# Tuning a minibinder against an SMI1 / KNR4 family protein

The target is an SMI1 / KNR4 family protein from Acetomicrobium, or possibly one domain of it.

Target sequence: MKWINFSSPITKDDVLFVEKETGLMLPEDYVVCVLQHNGGTPIPSGLPDIETEIDHLHSLNKEDEDFVLIYYRLFEKESNGLLFPFGSDGCGNYFCFLYKNKKDKNPTVVFYDHEVQRITFLALTFSDLLNSLVDE

Starting minibinder: RGRFRYSYVLDPNGKTRTLAIEYLAPEEEIYAKRFKRKVKYLIKKAKSLGYSVEVKKEKKEFEENGEKLVLRTAILHAKKIN

The structures here are computed rather than measured, so read every effect on binding as a prediction.

## 1. Candidate R1S

Does R1S strengthen the binder's hold on the target?

Prediction: Yes, it strengthens binding.

The starting design cannot be placed on the target with any certainty. Ser1, in a loop at the binder's tip, makes no lasting contact, so contacts don't explain the gain. This candidate becomes the reference, the best design so far and the base for further swaps.

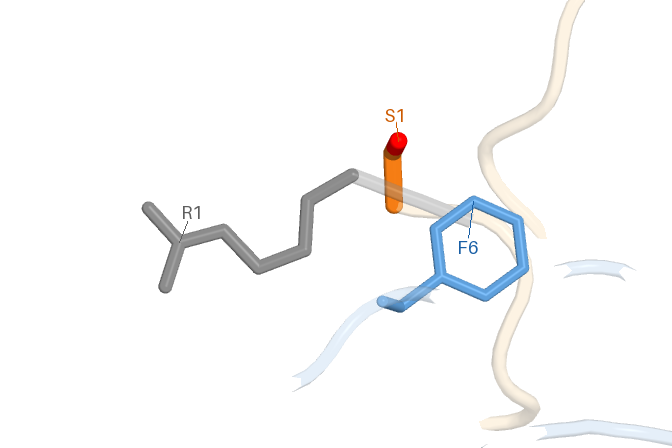
R1S near target Phe6, with the old side chain in gray, the new one in orange and target residues in blue. The close-ups each come from a single predicted structure, whose polar contacts are dashed; only those that persist from model to model count as bonds in the text.

## 2. Candidate K38Q

Is K38Q likely to make the binder stickier toward the target?

Prediction: No, likely far less sticky.

Lys38, on the binder's helix, lies against target Glu53 and Cys91, forms a salt bridge with Glu53 and hydrogen-bonds to the backbone of Asp89. With glutamine, the model finds no dependable binding position. Glutamine can donate hydrogen bonds but is neutral, which suggests this acidic patch needs the positive charge. Lys38 stays.

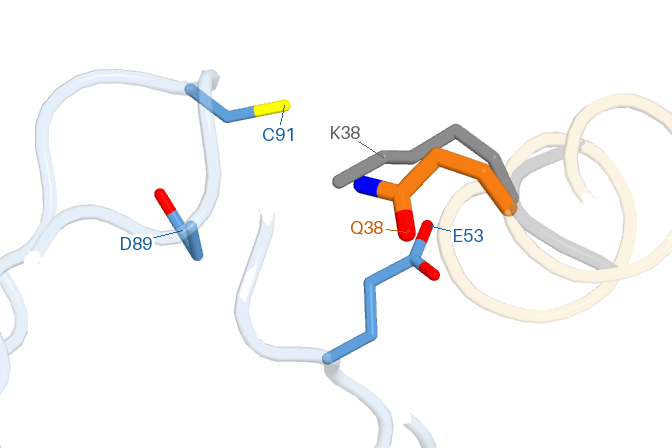
K38Q, laid onto the earlier design's pose, with target Glu53, Asp89 and Cys91.

## 3. Candidate L19I

What does L19I do to binding?

Prediction: Nothing, or close to it.

Position 19 is on the binder's second strand, where neither leucine nor isoleucine keeps in touch with the target. Trading similar hydrophobic side chains away from the interface plausibly matters little. The reference keeps Leu19.

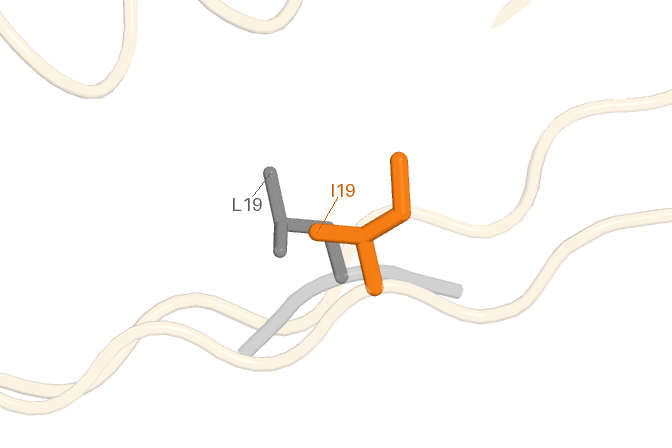
L19I, with no target residue close enough to draw.

## 4. Candidate S48H

Does S48H tighten the binder's grip?

Prediction: No, binding gets weaker.

Ser48, on the binder's helix, only grazes target Glu51. With histidine, the binder's placement becomes uncertain. The larger ring may fit poorly at this edge of the interface, though so faint a contact explains little. Ser48 stays.

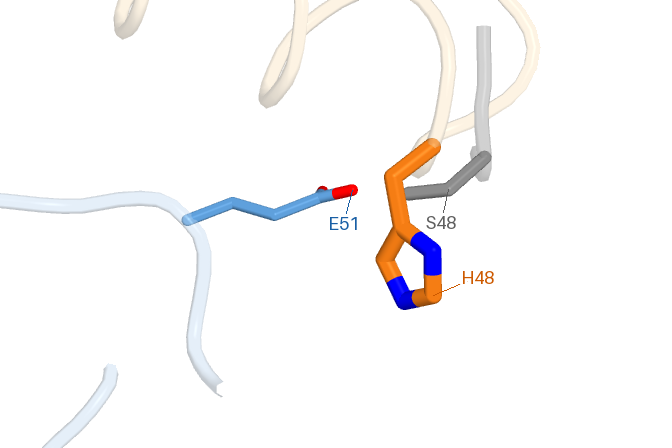
S48H beside target Glu51.

## 5. Candidate I30Y

Is I30Y likely to make the binder stickier?

Prediction: Yes, likely stickier.

Ile30, on the binder's helix, just brushes target Lys2 and Ile43. Tyrosine rests properly against Ile43, probably because its ring reaches farther and offers a broad face to that hydrophobic side chain.

Other aromatics in the binder gain packing too: Phe4 against target Gly90, Tyr8 against His114 and Tyr41 against Cys91. Meanwhile, binder Arg37 loses its hydrogen bond to target Ser45 and its salt bridge to Asp135. The benefit may therefore reflect a wider resettling. Tyr30 joins Ser1 in the reference.

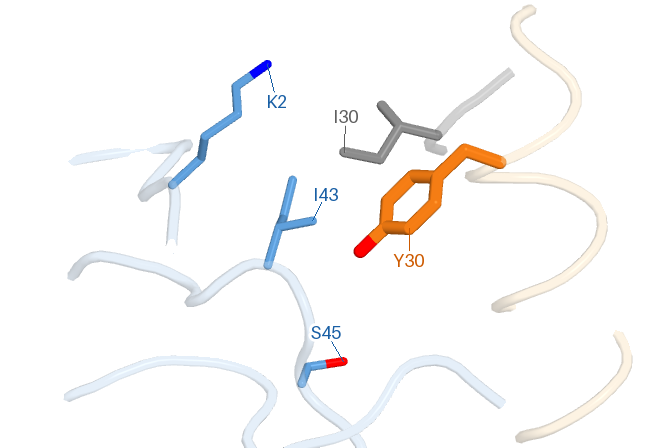
I30Y with target Lys2, Ile43 and Ser45.

## 6. Candidate K38Q

With Tyr30 in place, what verdict describes the effect of K38Q on binding?

Prediction: Decline, and a steep one.

Binder Lys38 still pairs with target Glu53, leans on Cys91 and bonds to the Asp89 backbone. Glutamine again leaves the complex without a well-defined arrangement, so the added aromatic packing apparently cannot cover for the lysine. The swap is dropped.

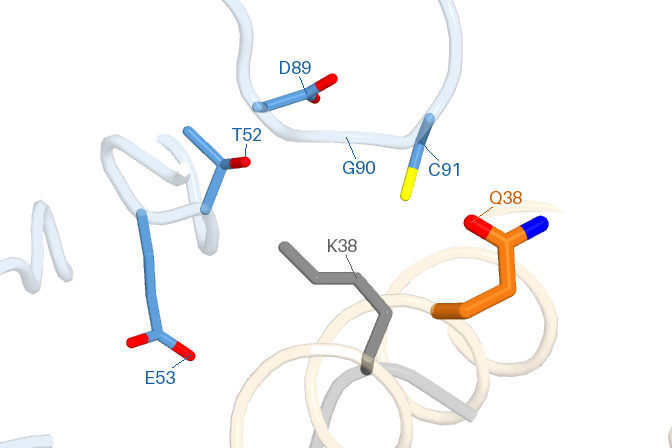
K38Q among target Thr52, Glu53, Asp89, Gly90 and Cys91.

## 7. Candidate K44R

Does K44R strengthen the binder's hold?

Prediction: No, binding gets much weaker.

Lys44, on the binder's helix, lies along target Glu51 and forms a salt bridge with it. Arginine keeps the charge, yet the binder no longer docks convincingly. Charge alone seems insufficient here, and arginine's broad, flat tip may not fit where lysine's compact amine does. Lys44 stays.

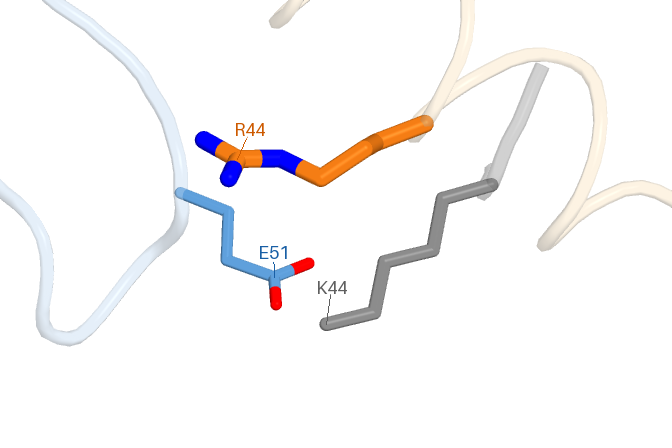
K44R beside target Glu51.

## 8. Candidate R17Y

Is R17Y likely to make the binder cling more tightly?

Prediction: No, likely less tightly.

Arg17, on the binder's second strand, forms a salt bridge with target Glu115. Tyrosine is uncharged and only skims that glutamate. Binder Lys45 picks up a bridge to Glu115, but this apparently does not make up the loss. The reference keeps Arg17.

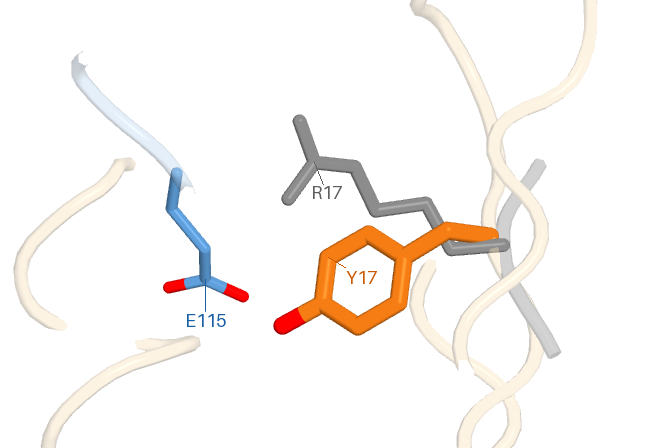
R17Y beside target Glu115.

## 9. Candidate R5K

How does R5K affect binding?

Prediction: Negligibly.

Arg5 sits on the binder's first strand and has no persistent partner on the target. Neither does lysine, so the shape of this positive side chain seems unimportant. The reference is unchanged.

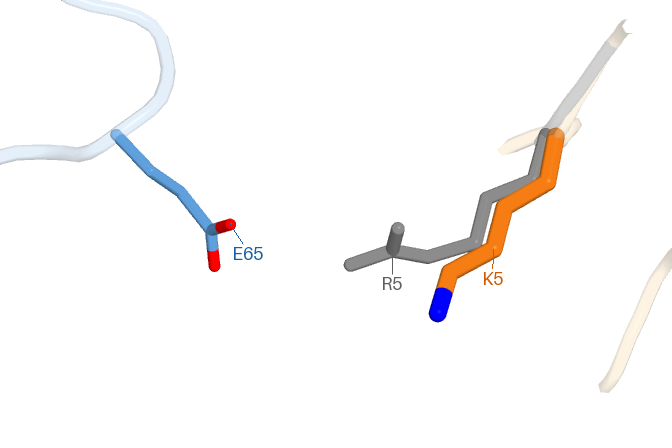
R5K near target Glu65.

## 10. Candidate F4W

Does F4W give the binder a firmer hold?

Prediction: No, binding gets far weaker.

Phe4, on the binder's first strand, rests against target Asp55 and Gly90. Glycine has no side chain, so a ring can lie close to its backbone. With tryptophan, no reliable pose emerges, perhaps because the double ring is too large for that spot. Phe4 stays.

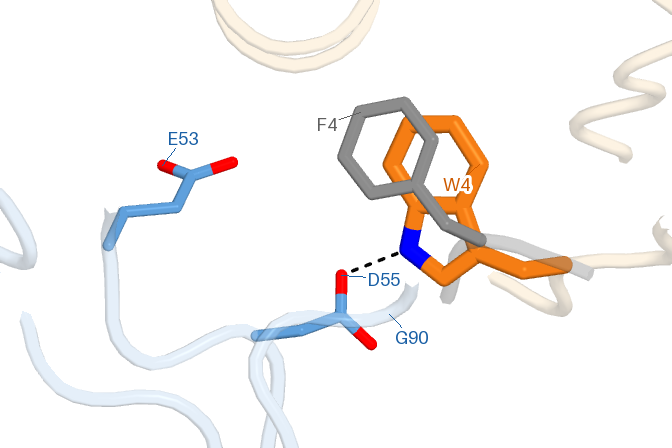
F4W with target Glu53, Asp55 and Gly90.

## 11. Candidate R34M

Is R34M likely to make the binder stickier?

Prediction: No, likely much less sticky.

From the binder's helix, Arg34 presses against target Glu53 and forms salt bridges with both Glu53 and Asp55. Methionine is long and flexible but has no charge to offer these acids, and the binder loses its clear placement. As at position 38, the positive charge looks important. Arg34 stays.

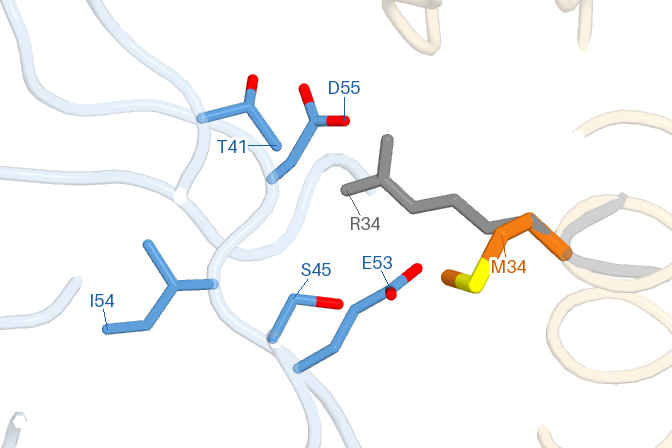
R34M, laid onto the earlier design's pose, with target Thr41, Ser45, Glu53, Ile54 and Asp55.

## 12. Candidate R5Q

What verdict sums up the change in binding with R5Q?

Prediction: None, or nearly so.

Like arginine and lysine, glutamine at binder position 5 makes no sustained contact with the target. Even the charge appears dispensable here. With nothing gained, the reference keeps Arg5.

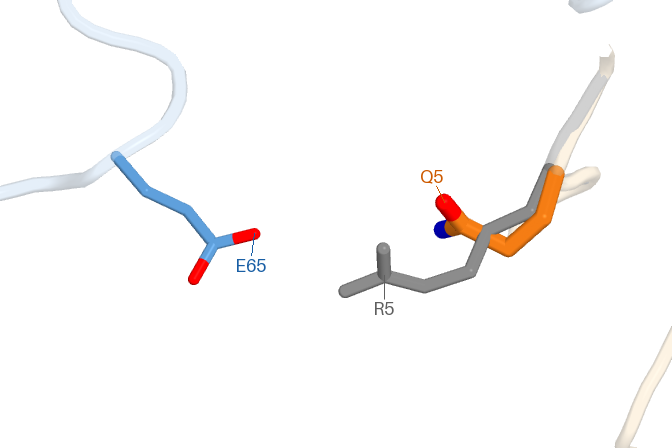
R5Q near target Glu65.

## 13. Candidate R3A

Does R3A strengthen the binder's grip?

Prediction: No, binding gets much weaker.

Arg3, on the binder's first strand, hydrogen-bonds to target Ser7 and the Gly39 backbone, lies against His56 and forms a salt bridge with Asp66. Alanine's methyl group has neither the reach nor the polarity for this, which probably explains why the pose becomes uncertain. Arg3 stays.

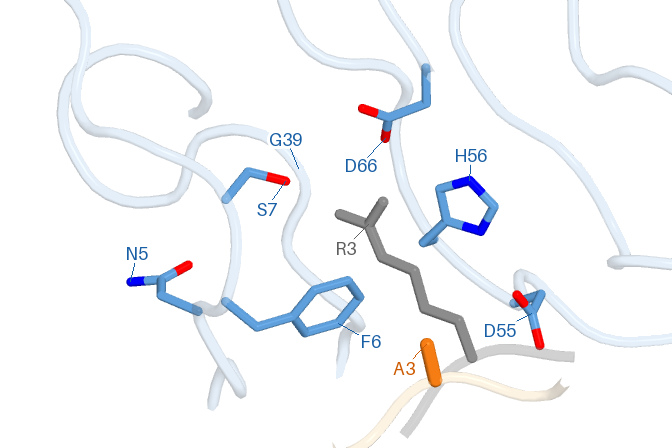
R3A with nearby target residues, including Ser7, Gly39, His56 and Asp66.

## 14. Candidate R3V

Is R3V likely to make the binder stickier?

Prediction: No, likely far less sticky.

Valine is bulkier than alanine and generally suits strands, but it too leaves the binder without a settled position. It cannot replace arginine's bonds to target Ser7, Gly39 and Asp66. Together, the two swaps suggest a need for a long, positive side chain, and Arg3 remains.

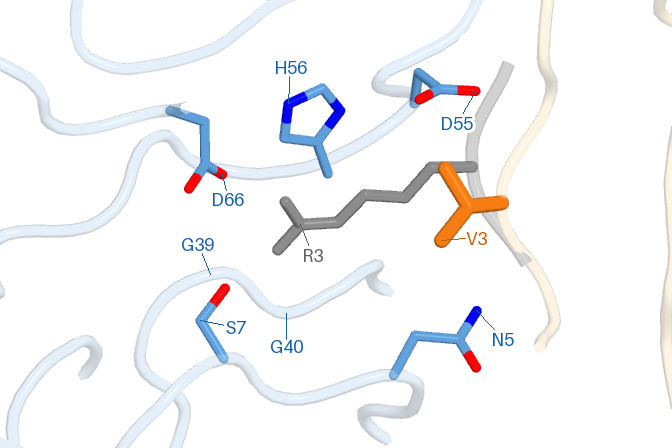
R3V with surrounding target residues, including Ser7, Gly39, His56 and Asp66.

## 15. Candidate G2I

What does G2I mean for binding?

Prediction: Improvement, by a wide margin.

Gly2, in the binder's opening loop, makes a backbone hydrogen bond to target Asn5. Isoleucine instead packs against Asn5. It adds contact surface and may also stiffen a flexible end of the chain.

Elsewhere, binder Tyr31 gains a hydrogen bond to target Asn5, Tyr30 settles against Ile4, and Arg17 against Glu115. Binder Arg3 lets go of target Ser7, Gly39 and His56, so those particular contacts seem not to be essential. The gain may come from this whole rearrangement. Ile2 enters the reference alongside Ser1 and Tyr30.

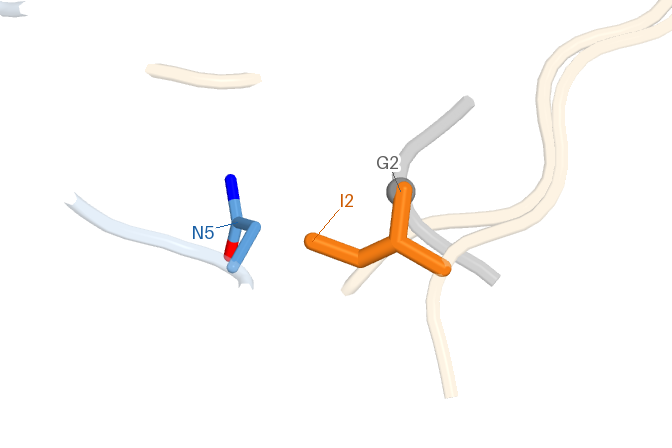
G2I beside target Asn5, with the old binder laid onto the new pose.

## 16. Candidate K38Q

With Ile2 in place, does K38Q strengthen the binder's hold?

Prediction: No, binding gets far weaker.

Binder Lys38 now forms its salt bridge with target Asp55, nestles against Asp55, Gly90 and Cys91, and keeps its bond to the Asp89 backbone. Glutamine once more yields no trustworthy pose. The acidic partner has changed, but the apparent need for a positive charge has not. Lys38 stays.

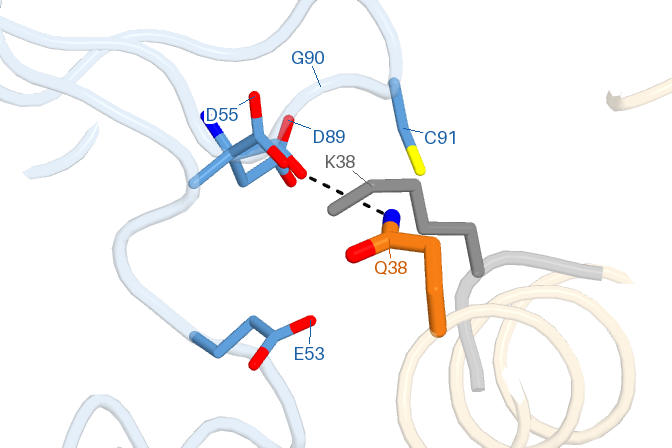
K38Q among target Glu53, Asp55, Asp89, Gly90 and Cys91.

## 17. Candidate K57I

Is K57I likely to make the binder stickier?

Prediction: No, likely less sticky.

Position 57, on the binder's third strand, has no regular contact with the target as either lysine or isoleucine, so any effect is presumably indirect. Binder Arg17 loses its packing and backbone hydrogen bond with target Glu115, and Arg34 loses its hydrogen bond to Thr41. Binder Lys38 gains a salt bridge to target Glu53 and Lys45 gains packing against Glu115, apparently without compensating. Lys57 stays.

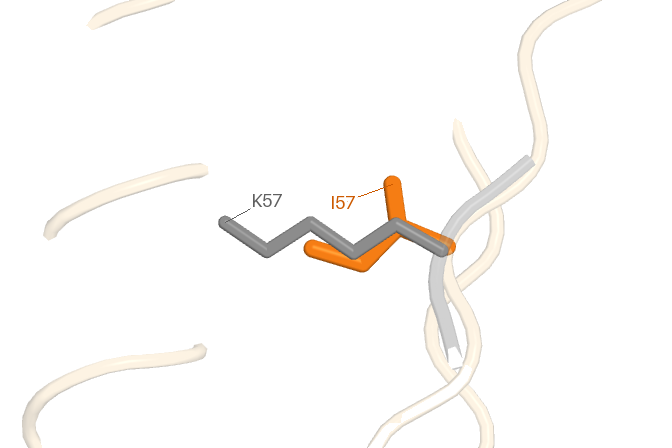
K57I, with no target residue near enough to draw.

## 18. Candidate L49E

Which verdict captures the effect of L49E on binding?

Prediction: Decline, and a large one.

Leu49, on the binder's helix, makes a hydrophobic contact with target Val116. Glutamate gives that up and puts a negative charge near target Glu115, where repulsion is a likely cost. Binder Arg17 also loses its packing and backbone bond with Glu115, and Arg34 its bond to target Thr41. The reference keeps Leu49.

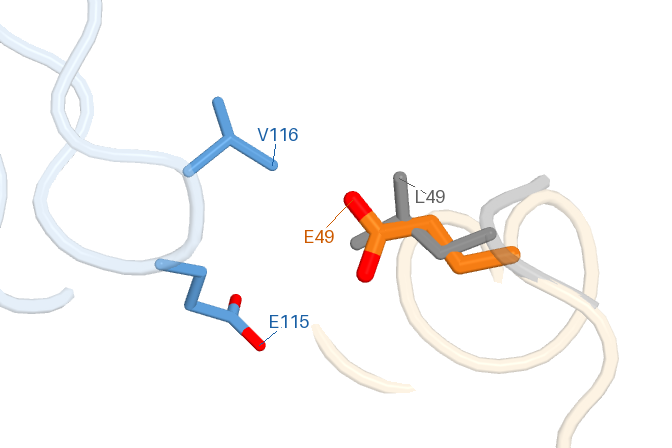
L49E with target Glu115 and Val116.

## What the predictions favor

The best design overall is candidate 15, which carries R1S, G2I and I30Y. Its predicted binding is far better than that of the starting design, and its interface is modeled with confidence.

Final minibinder: SIRFRYSYVLDPNGKTRTLAIEYLAPEEEYYAKRFKRKVKYLIKKAKSLGYSVEVKKEKKEFEENGEKLVLRTAILHAKKIN

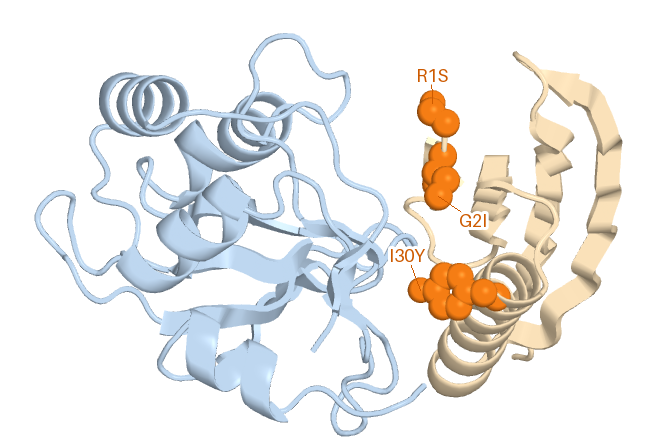
The final complex, with the target in pale blue, the binder in pale orange and the side chains that differ from the start as orange spheres.

Above all, the predictions favor positive side chains facing the target's acidic surface. In the final model, binder Arg34 and Lys38 pair with target Asp55, Lys44 with Glu51, Arg17 with Glu115, and Arg3 with Glu65. Every swap tried at these positions weakens predicted binding. Binder Arg37 and Lys45 also form salt bridges, to target Glu53 and Asp113, though neither is tested by a swap.

They also favor well-fitted hydrophobic and aromatic side chains: binder Ile2 against target Asn5, Phe4 against Gly90, Tyr30 against Ile4 and Leu49 against Val116. Untested but present in the modeled interface are binder Tyr6, Tyr41 and Leu42 around target Cys91, Tyr8 against His114, and Tyr31 bonded to Asn5.

On the binder, serine is preferred to arginine at position 1, while positions 5 and 19 tolerate the swaps tried without benefit. The changes to avoid are neutralizing the interface's positive charges, placing an acid near target Glu115, and enlarging binder Phe4 or Ser48. Even arginine in place of Lys44, or isoleucine in place of the distant Lys57, is predicted to weaken binding.